Substitutions in a minibinder against UPF0102 protein D5S17_23030

Target, UPF0102 protein D5S17_23030 from Pseudonocardiaceae (possibly a single domain of it): MTTTATAELGTAGEQLATDHLTGHGMVILARNWRGRNGELDVIATDGDQLIVCEVKTRRAATVALPEDAVDDAKARRIRTLAQEWLDSHGLNACAVRYDIIAIIWPPDGTPQLRHIEEAF

Starting binder, 86 residues: MREEVIEEAERLLEFFQEKGINANVILALLYLLFAVMNGYSLETMEKVLERFVRKYRGTDSESRRRARRLERKARRYLKEKRAEEQ

Structure prediction before any mutation:
């Protein structure tokens, strides 16, 4: 078994996440959007709010909570980046929801996806 | 015809942003624009269009007049697309 490069796994995971979001009626507005001090993985909308989604993909299930969570410092950075995106689109008063999509993609190729709405 | 919808939506978006239109209306327009650009299903595009129509009705008369241009083009496009799929 050959270990897949981190970038390839991350790209596949983000595609699976966007497919999941679109399957639930959302529209993807941006992927890998780079702001002044970082980037946002996925920006989507359901028409009522902006949904900023962090995507975490790994090969094997773990019970380590830090891999599935966004700590307070990262949450603040993500919120700042989201405001920057909103400002650039004239959406200053728009509601924003912050989600996490966690994907476990085992070697047999059957990914398991967990969508944690309003995770932070 | 699809391109006409996208172009009109982009013009309207620029107008809304310059005018400072309510963010909820702009978000509904973005939802419609990206749904059309990315070829979402007819069912999704119809829902998205009706949401946009409900949202722009609360704007001033100039904004409504311009939004109606987009609405007419989008409805024509969706009618054509439905005929092609049936």
């Amino acid at each position: 078994m050959t270990t897949t490069a981190t970038a390839e796994l991350g790209t596949a995971g983000e595609q699976l996440a966007t497919d999941h979001l679109t399957g639930h009626g959302m529209v993807i507005l941006a992927r890998n959007w780079r702001g002044r001090n970082g980037e946002l993985d996925v920006i989507a909308t359901d028409g009522d709010q902006l949904i900023v989604c962090e995507v975490k993909t790994r090969r094997a299930a773990t019970v380590a909570l830090p891999e599935d969570a966004v700590d307070d410092a990262k949450a603040r950075r993500i919120r700042t980046l989201a405001q920057e995106w909103l400002d650039s689109h004239g959406l200053n008063a728009c509601a924003v929801r912050y989600d996490i999509i966690a994907i476990i993609w085992p070697p047999d190729g059957t990914p398991q996806l967990r969508h944690i709405e309003e995770a932070f | 015809m699809r391109e006409e919808v996208i172009e009109e939506a982009e013009r309207l978006l620029e107008f809304f942003q310059e005018k400072g239109i309510n963010a909820n209306v702009i978000l509904a327009l973005l939802y419609l624009l990206f749904a059309v650009m990315n070829g979402y299903s007819l069912e999704t595009m119809e829902k998205v269009l009706e949401r946009f129509v409900r949202k722009y009705r609360g704007t001033d008369s100039e904004s409504r007049r311009r939004a109606r241009r987009l609405e007419r083009k989008a409805r024509r496009y969706l009618k054509e697309k439905r005929a092609e799929e049936q």

The site comprised a target strand (V27, I28, L29), the loop leading into it (G25, M26), T45 and the following loop (D46 to Q49), and a patch running from the helix bearing W85 and H89 through L91, A93 and C94. The binder laid its second helix across this surface, with A23, I26, L27, Y31 and F34 making contact, and its loop residue Y40 lay near target T22. Binder Q17, on helix 1, hydrogen-bonded to the backbone of target H89, while binder R51 and K55, on helix 3, formed salt bridges with target D48. All structures and effects on binding were computed, not measured, and may be mistaken.

1. I26D was predicted to boost binding and became the running best. The isoleucine, on helix 2, had packed against target L91, whereas the aspartate only grazed G90 and L91. The contacts did not explain the gain, although they suggested that a large hydrophobic side chain was dispensable here.

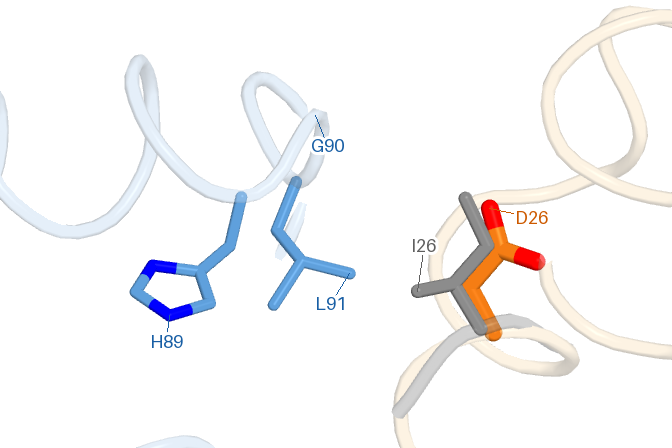
Binder I26D beside target H89, G90 and L91, with the old side chain in gray, the new in orange and target residues in blue. Only one of the repeated predictions is pictured each time, with dashes for its possible hydrogen bonds; some don't hold up in repeat predictions, and the text doesn't count them.

2. With K47R+R51K, predicted affinity rose again, and both helix 3 substitutions were carried forward. Binder position 47 made no stable contact as either residue. Binder K51 kept the salt bridge to target D48, packed against G47 and D48, and added a hydrogen bond to the D46 backbone. Lysine may have fitted this acidic loop more closely than arginine, but neither substitution was tested alone.

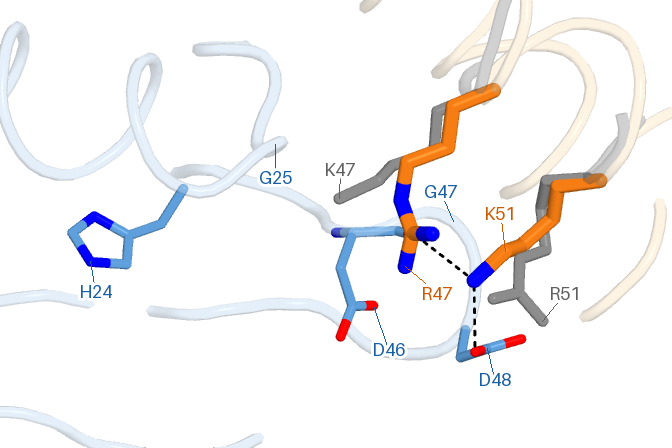
Binder K47R and R51K near target G25, D46, G47 and D48.

3. Y31E+Y40D left predicted affinity essentially unchanged and was not adopted. Binder E31 still packed on target V27, T45 and G47, exchanging the tyrosine's hydrogen bond to the G25 backbone for one to G47. Binder D40 gave up the ring's packing on target T22 and its bond to the I28 backbone. Binder N38 took over that bond, and binder L30 and A35 reached target W85 and V27, respectively. These gains may have offset the losses, which included some packing by binder A23 and K51.

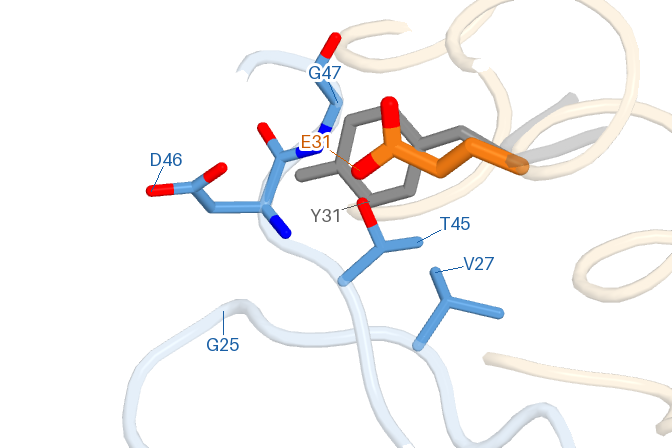
Binder Y31E among target G25, V27, T45, D46 and G47.

4. F34M was disfavored by the calculation. Like the phenylalanine, the methionine on helix 2 packed against target L29, and binder L30 gained contact there too. The contacts therefore offered no clear cause, though a rigid, flat ring may have covered this hydrophobic strand better than a flexible chain.

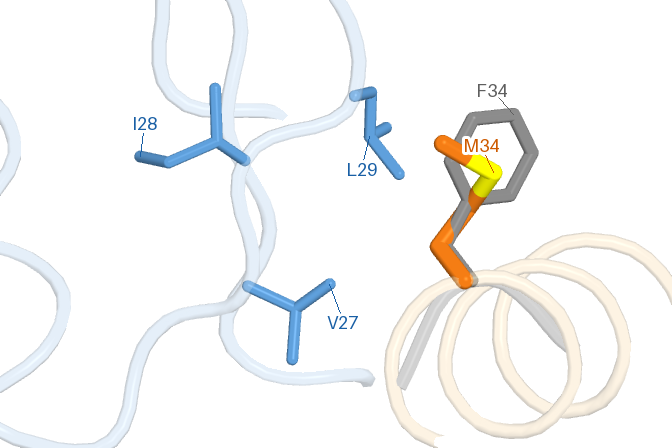
Binder F34M against target V27, I28 and L29.

5. A35V was predicted to diminish binding greatly. The alanine, on helix 2, had only brushed target V27, and the mutant yielded no reliable model of the complex. The position probably had little room for anything beyond a methyl group.

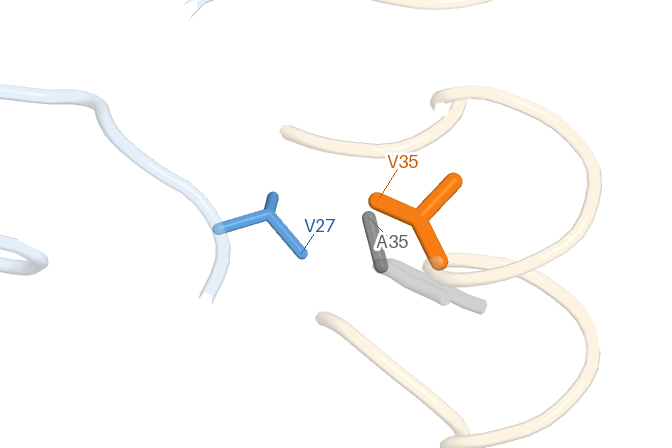
Binder A35V next to target V27.

6. For Y31I, predicted affinity fell steeply, and the binder could not be placed with confidence. The tyrosine had spanned target V27, T45, D46 and G47 while hydrogen-bonding to the G25 backbone. Isoleucine is short, branched and nonpolar, whereas both tyrosine and the glutamate of mutant 3 could extend a polar tip to the target backbone, so reach and hydrogen bonding may both have mattered.

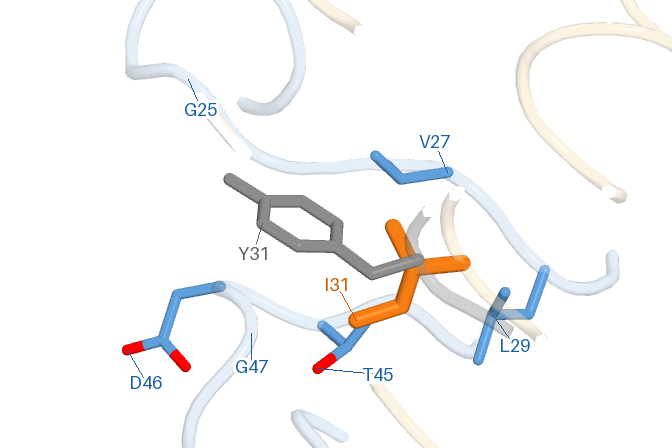
Binder Y31I with target G25, V27, L29, T45, D46 and G47.

7. The calculation disfavored A23L+D26S+Y40Q. Binder L23 retained target L91 and A93 but lost the alanine's contact with C94. Binder S26 scarcely reached target L91, against which D26 had settled in the running best. Binder Q40 kept only packing on target V27, and binder N38 again supplied the bond to the I28 backbone. The loss could not be assigned to any one substitution.

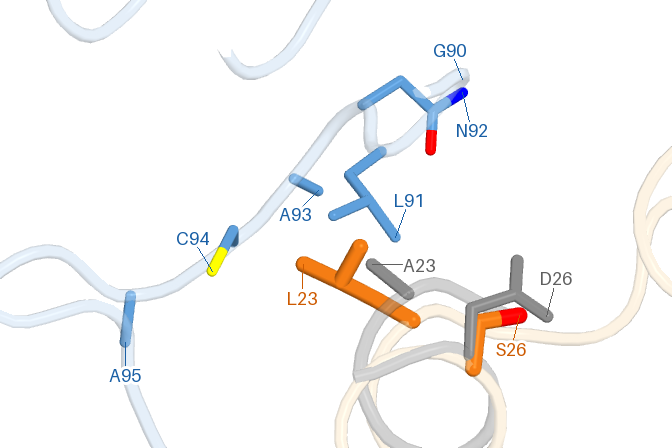
Binder A23L and D26S along the target segment from G90 to A95.

8. Y40L lowered predicted affinity. The tyrosine had packed on target T22 and V27 and hydrogen-bonded to the I28 backbone, but the leucine made only glancing contact with V27. Binder F34 gained packing on target V27, yet nothing replaced the hydrogen bond. Leaving that edge of the strand without a partner may have contributed to the decline.

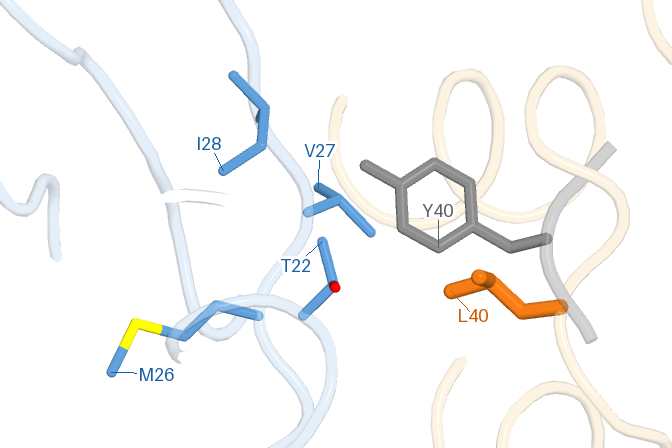
Binder Y40L near target T22, M26, V27 and I28.

9. D26N+L27Y+A35F was strongly disfavored by the calculation. No dependable complex emerged, so the new contacts were unknown. Binder L27 had been nestled among target T45, G47, Q49 and C94, where a tyrosine might not fit. Given the result for A35V, however, the much bulkier F35 could have accounted for the outcome by itself.

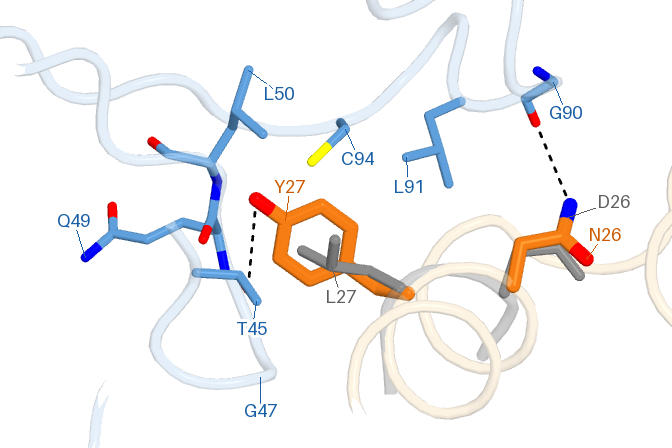
Binder D26N and L27Y with target T45, G47, Q49, G90, L91 and C94.

10. F34I+K51N brought a large fall in predicted affinity. Binder I34 packed on target V27 and L29. Binder N51 hydrogen-bonded to target D48 but, being short and neutral, lost the salt bridge and the bond to the D46 backbone. Binder K55 gained a bond to the target G47 backbone, while binder Q17 lost its bond to target H89. Either substitution could have been responsible.

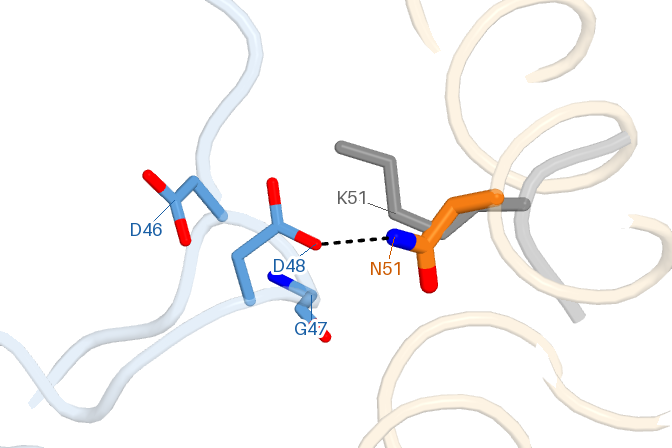
Binder K51N at the target loop of D46, G47 and D48.

11. L27V+Y40H was predicted to diminish binding. Binder V27 touched target G47, D48, Q49 and C94 but no longer reached T45, and binder A23 lost its packing on target L91. Binder H40 preserved ring packing on target T22 and V27 without the bond to I28. Poorer filling at position 27 and the missing hydrogen bond were both plausible causes.

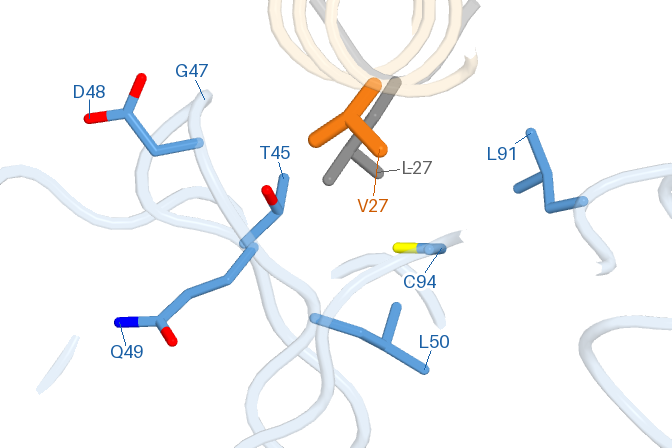
Binder L27V among target T45, G47, D48, Q49, L91 and C94.

12. F34I alone was predicted to diminish binding sharply. The isoleucine packed on target V27 instead of L29, and the distant bond from binder Q17 to target H89 disappeared, as in mutant 10. F34I was thus sufficient for a large loss without K51N. Branching close to the helix backbone may have shifted the binder's seating, and neither replacement tried matched the aromatic ring.

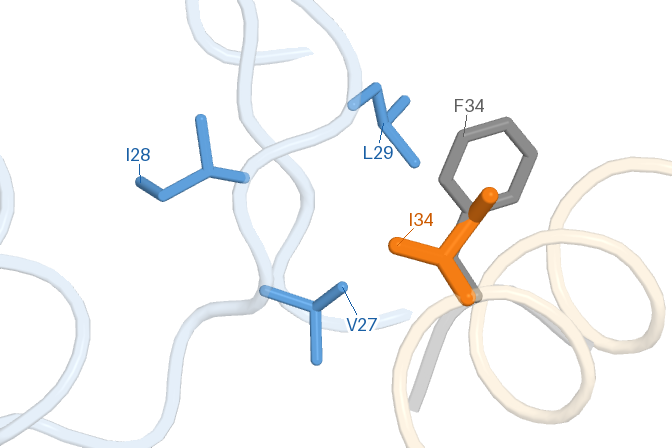
Binder F34I against target V27, I28 and L29.

13. Predicted affinity fell with Y31S+K51Q+K55N. Binder S31 made only faint contact with target V27 and T45. Binder Q51 kept the bond to the target D46 backbone and N55 made no lasting contact, so neither salt bridge to D48 survived. Binder L27 also lost target C94. New bonds from binder R47 to the target G25 and D46 backbones apparently did not make up for the combined losses.

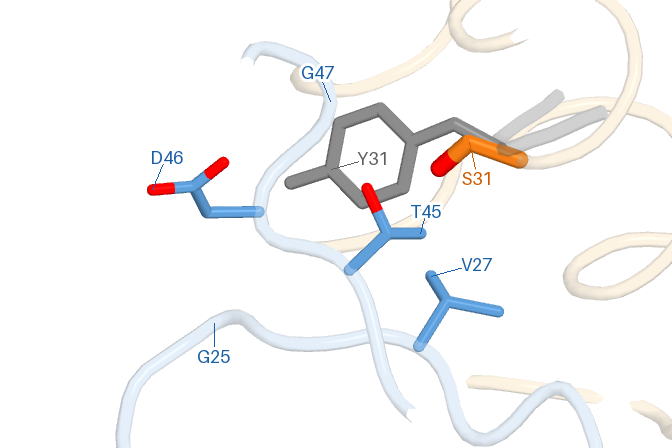
Binder Y31S with target G25, V27, T45, D46 and G47.

14. The calculation strongly disfavored L27N, which produced no credible bound arrangement. Asparagine is close to leucine in size, so the likely difficulty was its polarity. An amide enclosed by target T45, G47, Q49 and C94 would shed water without necessarily finding hydrogen-bond partners.

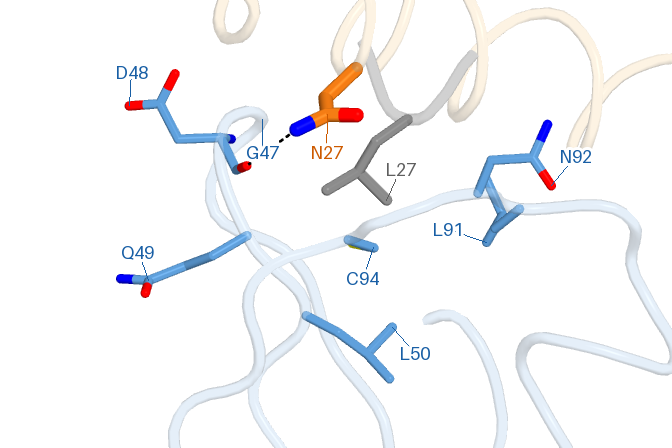
Binder L27N near target G47, D48, Q49, L91 and C94.

15. Y31N+A35K+Y40F was predicted to diminish binding severely, and its placement on the target was uncertain. The mutant shortened binder residue 31, put a long, charged side chain at position 35 beside target V27, and removed the hydroxyl at position 40. The first two changes echoed earlier unfavorable ones, but their individual effects could not be separated.

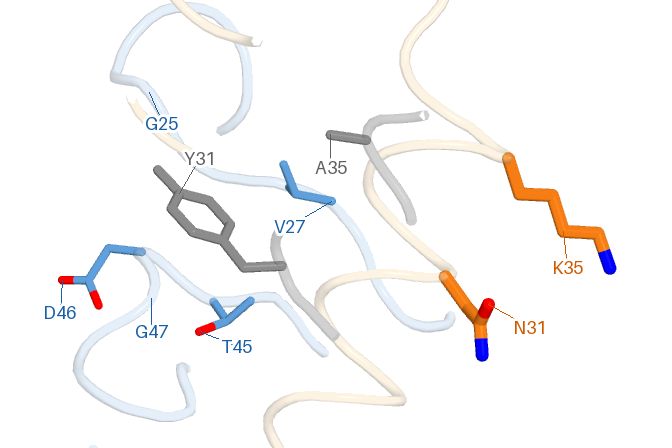
Binder Y31N and A35K, with the mutant laid onto the earlier design's pose, beside target G25, V27, T45, D46 and G47.

16. R11E+L30M+Y40N was favored by the calculation and became the running best. Binder position 11, on helix 1, had no stable contact before or after. Binder L30 had merely skimmed target L29 and L91, whereas M30 packed on W85, H89 and L91. Binder N40 only grazed target T22, M26 and V27, but binder N38 bonded to the I28 backbone and binder A35 packed on target V27. The longer methionine and the preserved backbone bond offered a plausible explanation, although no substitution was isolated.

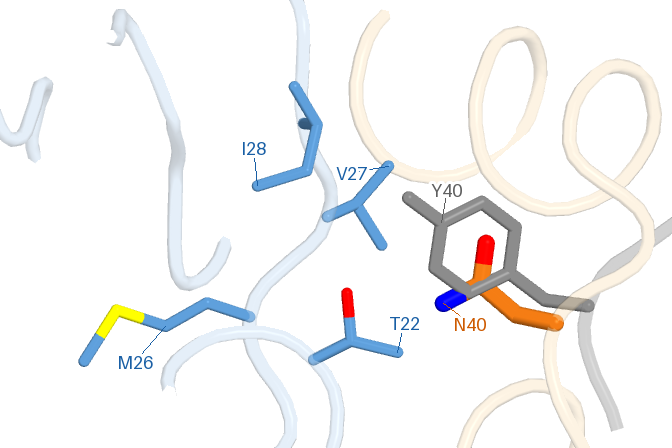
Binder Y40N near target T22, M26, V27 and I28.

Mutant 16 was the best design overall. It carried R11E+I26D+L30M+Y40N+K47R+R51K, had a confidently modelled interface, and was predicted to bind far better than the starting binder.

Final binder: MREEVIEEAEELLEFFQEKGINANVDLALMYLLFAVMNGNSLETMERVLEKFVRKYRGTDSESRRRARRLERKARRYLKEKRAEEQ

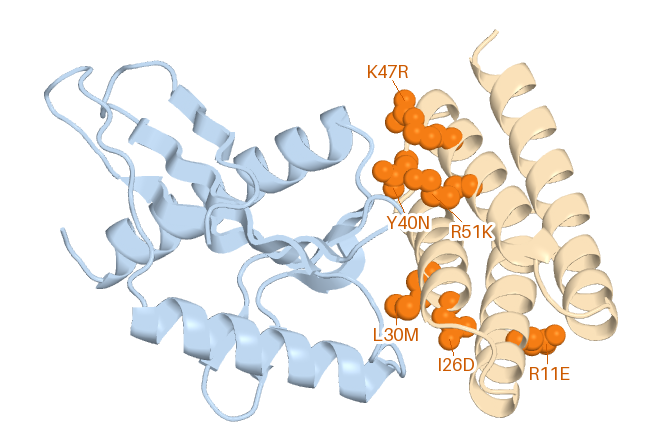
The whole final complex, with the target in pale blue, the binder in pale orange and side chains that differ from the start as orange spheres.

Taken together, the predictions favored an interface carried by binder helix 2. They favored nonpolar leucine at position 27 between target T45 and C94, aromatic phenylalanine at 34 over target L29, and small alanine at 35 against target V27. Position 31 appeared to need a long side chain able to hydrogen-bond to the target backbone, with tyrosine retained and glutamate tolerated alongside Y40D. Around target L91, aspartate was preferred to isoleucine at binder position 26, and the best design combined it with alanine at 23 and a methionine at 30 that reached target W85 and H89.

At the margins, the favored design kept lysines at 51 and 55 opposite target D48, a bond from binder Q17 to the target H89 backbone, and a partner for the target I28 backbone. Binder N38 filled that last role in the mutants with aspartate, glutamine or asparagine at 40, although only the asparagine combination improved predicted affinity. The predictions argued most clearly against enlarging binder residue 35, placing asparagine at 27, or using isoleucine at 31 or 34, and less strongly against methionine at 34 or leucine at 40.